The target is an alkyl sulfatase dimerisation domain-containing protein from unclassified Acidobacteriota.

Target sequence: MFTIDAMPGLQAPFRSLYDRSLDAAHAARPLAELLHDNFIPASLRDTPKAVLPYLIARDTFVQRLYAEHAGYWQANGEGVENFTRAEWALALDELGGHSEDSFRRTADRLEQRGDAALAFRVAELGLARYPNSVALLRSRARALTTLSQINSQMNPFRFIVYSEWSGKALAPVSPQ

Starting minibinder: MSFSSFISDFDRILSDFAFRILRYDDDDDDDDDYLREVWDDFVASLEELFRSIDKDHPEARRFFELILFFFLQ

Here is the predicted structure of the unmutated complex.
Amino acid sequence: MFTIDAMPGLQAPFRSLYDRSLDAAHAARPLAELLHDNFIPASLRDTPKAVLPYLIARDTFVQRLYAEHAGYWQANGEGVENFTRAEWALALDELGGHSEDSFRRTADRLEQRGDAALAFRVAELGLARYPNSVALLRSRARALTTLSQINSQMNPFRFIVYSEWSGKALAPVSPQ
Amino acid sequence: MSFSSFISDFDRILSDFAFRILRYDDDDDDDDDYLREVWDDFVASLEELFRSIDKDHPEARRFFELILFFFLQ
């Protein structure tokens, strides 16, 4: 429950997250690896009222801390170049031999394997190249539904985002 | 308000909240007023954000409303 009673129990978890994230930044650990830890400090076990506030703020806190201490660029040079979705989609389209079905098959295979976030991204990149593809729209919608479901308890921030996107993912394609 | 603007404001409100809690000096018992101020500012910011999100984003609005109900204790 997200109430003022949570406040005394939040400092130790955020201190742990801060120290862990600062150490990671100093060690040049990629931000994405740090976020994928889904870190739950042991101090939360004793303060169940702090769990929801921690979970909803965890990723935003890590990202802001990393931006302040690591700047624009990630370890190993990630971020030195920035590409639009259309530019990444072009590269993947070349790799797949200019095939809408290559995007669709890849997205569906990734979701079957349990990688719904990657499935969503591949479907989005495919839609940047083939914007009227009903098959890719369906692949994206399926992945967004899965993402909403799997984040519903452990990542409330992502749950809000994916729930909203999922509700709009099957908007009708223009008649023709 | 666009959904991107909502997400950006929500992200900023959450990270500000977390940084202010981190700066709380636990060794000073007089800092209960500080934590109450942090809480009050956080709730006010969330209420303002809720008032600005429009009906074009029904899932985000519904979930955010549930969060606010829990804050109104």
């Amino acid at each position: 429950m997200f109430t003022i009673d949570a406040m005394p129990g939040l400092q130790a978890p955020f201190r742990s997250l801060y120290d862990r994230s600062l150490d990671a930044a100093h060690a040049a650990r990629p931000l994405a690896e740090l976020l994928h830890d889904n870190f739950i400090p042991a101090s939360l076990r004793d303060t169940p009222k702090a769990v929801l506030p921690y979970l909803i703020a965890r990723d935003t806190f890590v990202q802001r801390l990393y931006a302040e201490h690591a700047g624009y660029w990630q370890a190993n040079g990630e971020g030195v170049e920035n590409f639009t979705r259309a530019e990444w989609a072009l590269a993947l389209d070349e790799l797949g031999g200019h095939s809408e079905d290559s995007f669709r098959r890849t997205a569906d295979r990734l979701e079957q394997r349990g990688d719904a976030a990657l499935a969503f991204r591949v479907a989005e990149l495919g839609l940047a190249r083939y914007p009227n593809s009903v098959a890719l729209l369906r692949s994206r919608a399926r992945a967004l539904t899965t993402l909403s479901q799997i984040n519903s308890q452990m990542n409330p921030f992502r749950f809000i985002v994916y729930s909203e996107w999922s509700g709009k993912a099957l908007a009708p394609v223009s008649p023709q | 308000m666009s959904f991107s603007s909502f997400i950006s404001d929500f992200d900023r409100i959450l990270s500000d909240f977390a940084f202010r809690i981190l700066r709380y000096d636990d060794d000073d018992d007089d800092d209960d007023d500080y934590l109450r101020e942090v809480w009050d500012d956080f709730v006010a910011s969330l209420e303002e954000l809720f008032r600005s999100i429009d009906k074009d984003h029904p899932e985000a609005r519904r979930f955010f409303e549930l969060i606010l109900f829990f804050f109104l204790q």

None of these binders has been made or tested; all structures and outcomes are predictions.

What F10Y+F70Y does, basically, is reduce predicted binding relative to the starting design. In the binder's first helix, Phe10 touches target Ile56, Phe157 and Ile160, whereas Tyr10 loses Ile56. Tyr70, in the third helix, settles against target Met1. A hydroxyl may suit the greasy patch around position 10 poorly, though either swap could be responsible.

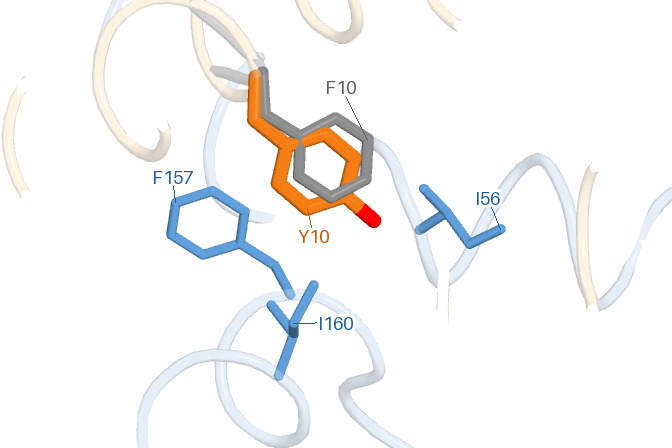
F10Y beside target Ile56, Phe157 and Ile160, with the old side chain gray, the new one orange and target residues blue. Here and below, any dashes link polar atoms that lie close in one sampled model; a bond that most other predictions lack is treated as absent in the text.

Against this target, F17Y+L22F is predicted to be a worse binder than the starting design. Both swaps lie in the first helix. Tyr17 keeps target Phe2, Met7 and Leu10, and Phe22 adds target Phe14, but neighboring contacts with target Ala57 and Ile160 loosen. The extra bulk may shift the helix.

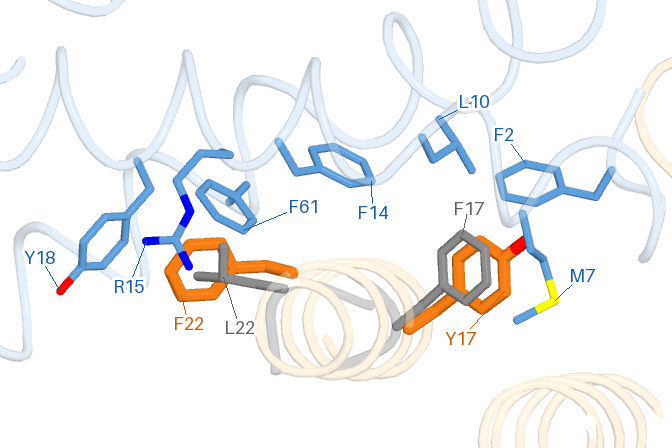
F17Y+L22F among target Phe2, Met7, Leu10, Phe14, Arg15, Tyr18 and Phe61.

When D11L+R36A is introduced, the modelled complex is weaker. Binder Leu11 meets target Thr60 and Phe157 just as aspartate does, while Ala36, in the second helix, hardly reaches target Ile4, where arginine rests. Binder Phe3 also loses target Val161 and Trp165, so reduced packing is a plausible cause.

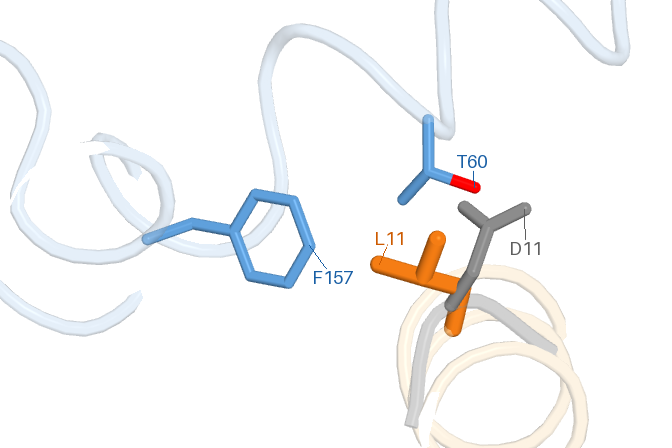
D11L beside target Thr60 and Phe157.

If A18W+I21M is tested, it should come out far behind the starting design. Binder Ala18 tucks against target Phe14 and Phe61; tryptophan also reaches Leu10, Pro53 and Ala57. Binder Ile21 lies against target Met7, Leu10, Gln11 and Phe14, whereas methionine rests only on Met7, with a backbone hydrogen bond to Gln11. The large indole may wedge apart a snug interface.

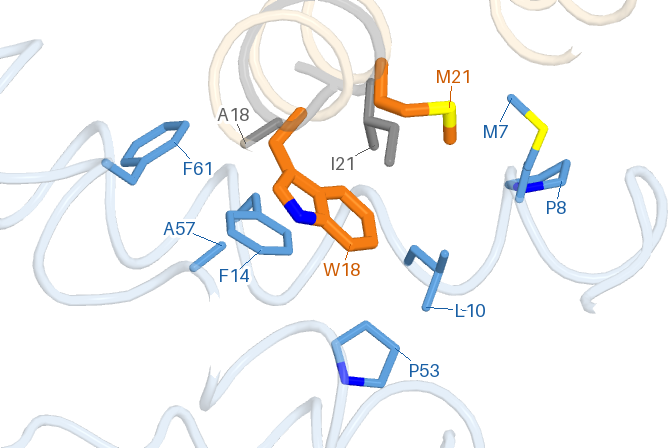
A18W+I21M among target Met7, Leu10, Phe14, Pro53, Ala57 and Phe61.

The net effect of D25E+F42I is to lower predicted binding. The longer Glu25, in a binder loop, gains a salt bridge to target Arg15, but Ile42 in the second helix gives up phenylalanine's contact with target Phe2. A charge pair probably cannot repay that lost aromatic packing.

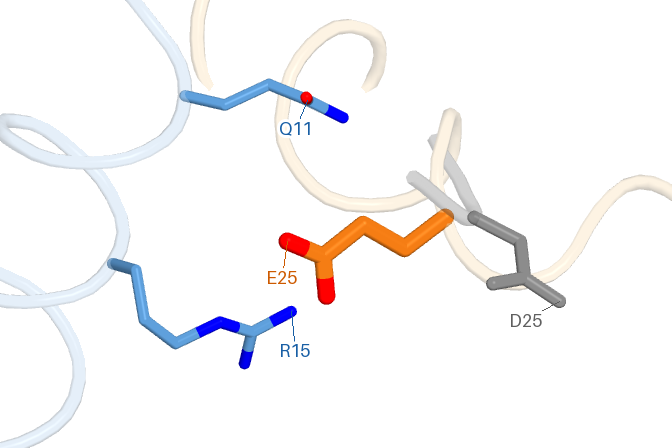
D25E beside target Gln11 and Arg15.

The Y24W+F70L candidate is a better predicted binder than the starting design. In the binder's loop, Trp24 preserves tyrosine's packing and backbone hydrogen bond with target Gln11 and adds target Pro8. Position 70 merely grazes the target before and after, so the broader ring against proline is the likelier contributor. Both swaps carry forward.

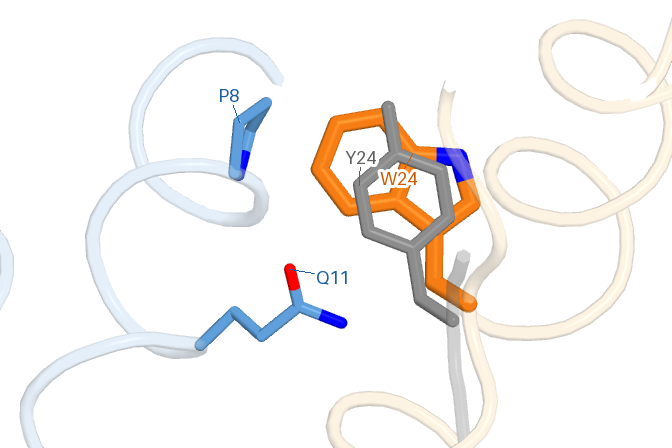
Y24W beside target Pro8 and Gln11.

With L22I+F63L introduced, the complex is predicted to be about as tight as with the best design so far. Binder Ile22 retains target Arg15, Tyr18 and Phe61 and adds Phe14. Leu63, in the third helix, retains target Phe159 and Ile160. These hydrophobic replacements seem tolerated, but neither is kept.

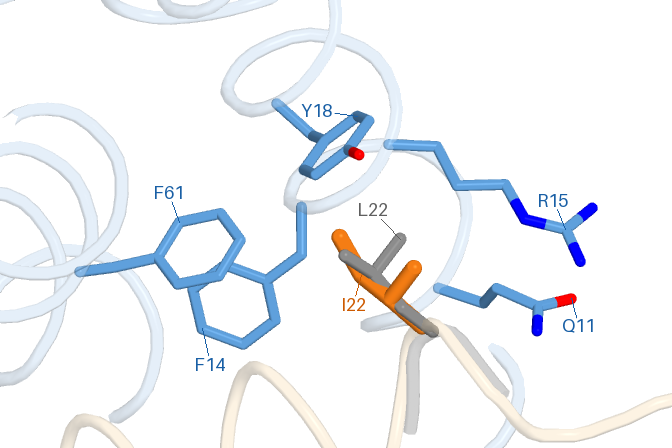
L22I among target Gln11, Phe14, Arg15, Tyr18 and Phe61.

Put to the test, I21A+L22M should fall behind the best design so far. Shrinking binder Ile21 to alanine removes contact with target Met7, Gln11 and Phe14, leaving Leu10. Binder Met22 picks up target Phe14, apparently too little to replace the branched side chain next door.

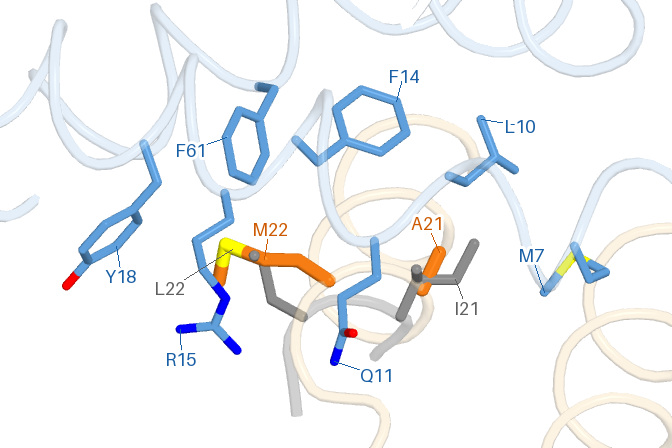
I21A+L22M among target Met7, Leu10, Gln11, Phe14, Arg15, Tyr18 and Phe61.

What F3L+F63I does is weaken predicted binding. Near the start of the binder's first helix, Phe3 lies against target Val161, Glu164 and Trp165; leucine finds no lasting partner. Binder Ile63 keeps target Ile160 but trades Phe159 for Val161 and Glu164. Losing the ring at position 3 may unseat this end.

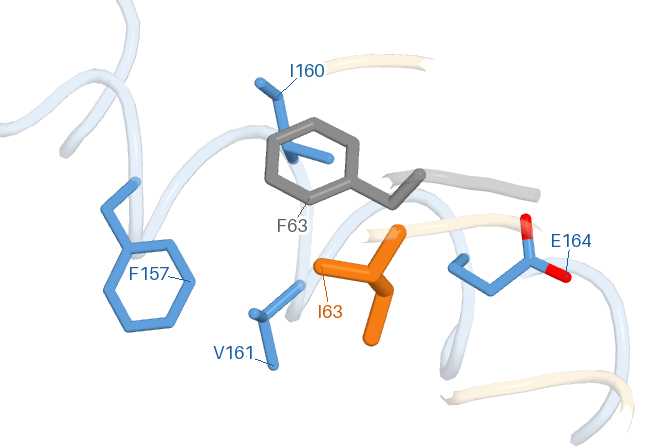
F63I near target Phe157, Ile160, Val161 and Glu164, with the old binder overlaid on the new pose.

As a partner for the target, S15D+F71Y is predicted to be worse than the best design so far. Binder Asp15 turns serine's hydrogen bond to target Arg64 into a salt bridge, but binder Asp16 loses its own, suggesting that the acids compete. Binder Tyr71 trades target Pro53 for Leu52 and a backbone hydrogen bond with Phe2.

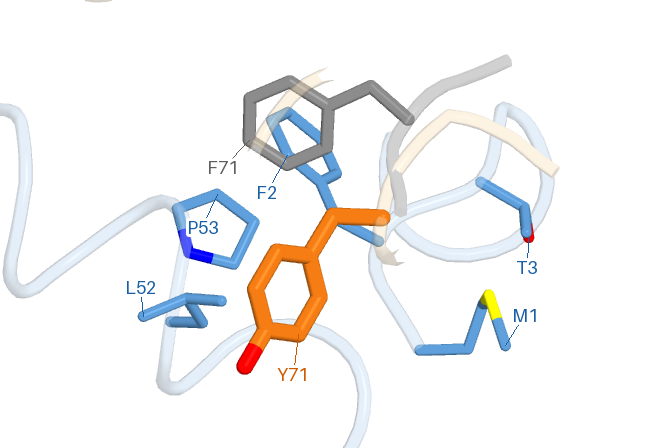
F71Y among target Met1, Phe2, Thr3, Leu52 and Pro53.

When F63P+Q73P goes in, the computed strength of the complex is about the same. Binder Pro63 still touches target Phe159 and Ile160, and binder Phe64 and Ile67 now also meet Ile160, perhaps covering for the missing aromatic ring. The binder's terminal residue loses only a glancing contact with target Met1. Neither swap is retained.

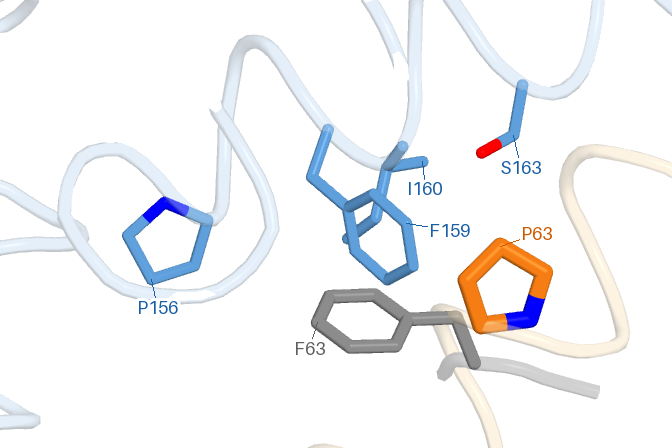
F63P beside target Pro156, Phe159, Ile160 and Ser163.

If tested, L22F+H57R should land far behind the best design so far. In a binder loop, His57 hydrogen-bonds to target Glu164 and Lys168; arginine holds neither. Binder Phe22 again adds target Phe14 while first-helix contacts with target Ala57 and Ile160 slip. Losing the loop's polar anchor probably compounds that disturbance.

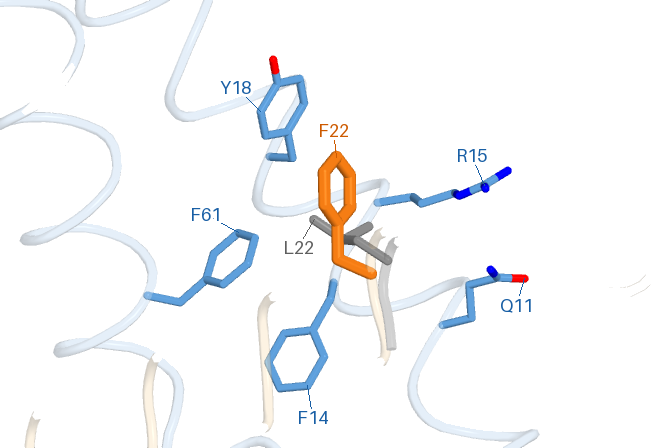
L22F among target Gln11, Phe14, Arg15, Tyr18 and Phe61.

In essence, W39Y+F71L boosts predicted binding. In the binder's second helix, Tyr39 keeps tryptophan's contacts with target Thr3, Ile4 and Met7, and also touches target Phe2 and hydrogen-bonds to its backbone. Where binder Phe71 touches only target Pro53, leucine adds Phe2, Leu52 and Ile56, plus a backbone-to-backbone hydrogen bond with Phe2. Together they seem to pin down the target's N-terminus, and both carry forward.

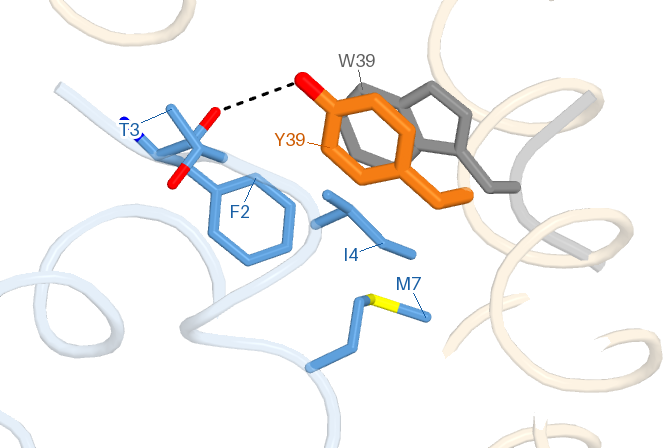
W39Y beside target Phe2, Thr3, Ile4 and Met7.

The F3I+Q73N candidate is expected to bind the target less well than the best design so far. Binder Ile3 keeps target Glu164 but loses Val161 and Trp165, while position 73 still only brushes target Met1. As with leucine, an aliphatic side chain at position 3 appears to lack phenylalanine's reach.

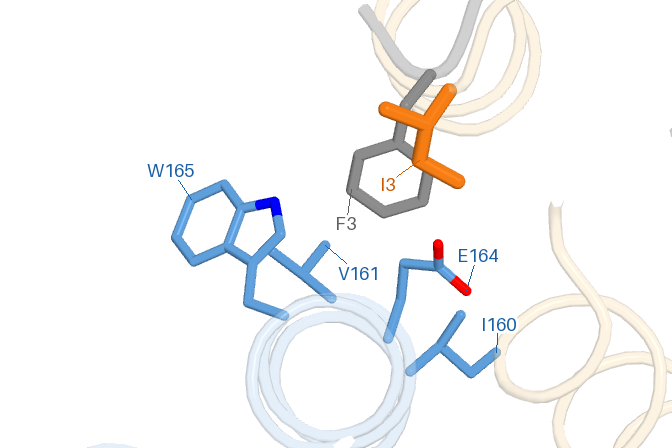
F3I near target Ile160, Val161, Glu164 and Trp165.

When L14S+F63P is introduced, the modelled complex is tighter. Midway along the binder's first helix, Ser14 keeps target Ile56 and Ala57, drops Phe157, and hydrogen-bonds to Thr60, which leucine only touches. Binder Pro63 keeps target Phe159 and Ser163 and adds Ile160. Proline's earlier appearance in a neutral pair hints that the new hydroxyl matters, but the backgrounds differ. Both swaps are kept.

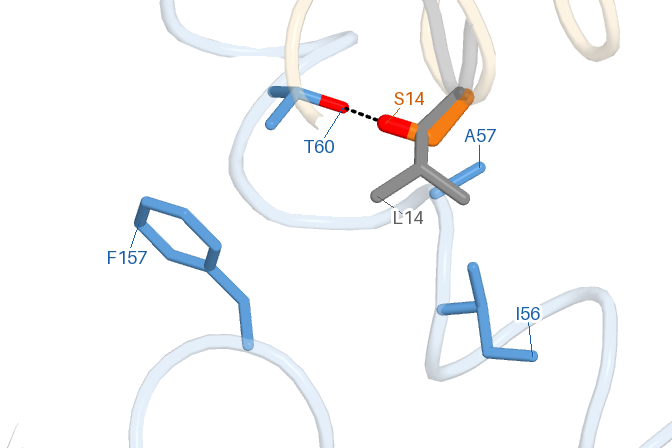
L14S among target Ile56, Ala57, Thr60 and Phe157.

In a test, Y39H+A60F should trail the best design so far. Binder His39 reproduces tyrosine's contacts, including the hydrogen bond. In the third helix, Phe60 loses alanine's backbone hydrogen bond to target Glu164, and binder His57 loses that glutamate too. Crowding by the new phenyl ring is a reasonable, unproven explanation.

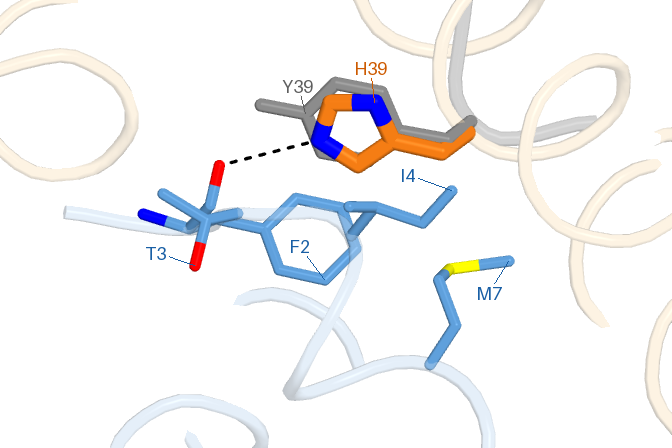
Y39H beside target Phe2, Thr3, Ile4 and Met7.

The overall best design carries L14S+Y24W+W39Y+F63P+F70L+F71L. It is predicted to bind far better than the starting design, with a confidently modelled interface.

Final sequence: MSFSSFISDFDRISSDFAFRILRWDDDDDDDDDYLREVYDDFVASLEELFRSIDKDHPEARRPFELILFLLLQ

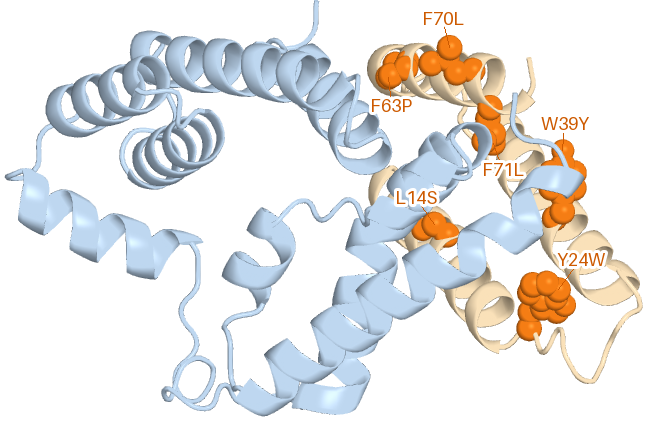
The final complex, with the target pale blue, the binder pale orange and side chains that differ from the start as orange spheres.

Because every swap comes paired, preferences at single positions remain inferences. The predictions favor a largely hydrophobic first helix on the binder: phenylalanines at 3 and 10 facing the target's Phe157–Trp165 stretch, and Phe17, a small Ala18, a branched Ile21 and leucine or isoleucine at 22 facing its N-terminal helix. They also favor binder Trp24 against target Pro8, with binder Tyr39, Phe42 and Leu71 gathered around target Phe2. Binder position 63 accepts phenylalanine, leucine or proline.

Polar side chains are favored where they have a definite partner: binder Ser14 with target Thr60, binder Ser15 and Asp16 with target Arg64, and binder His57 with target Glu164 and Lys168. On the binder, the predictions argue against large rings at 18, 22 and 60, hydroxyls on the rings at 10 and 17, an extra acid at 15, arginine at 57, and trimming the side chains at 3, 21 and 42.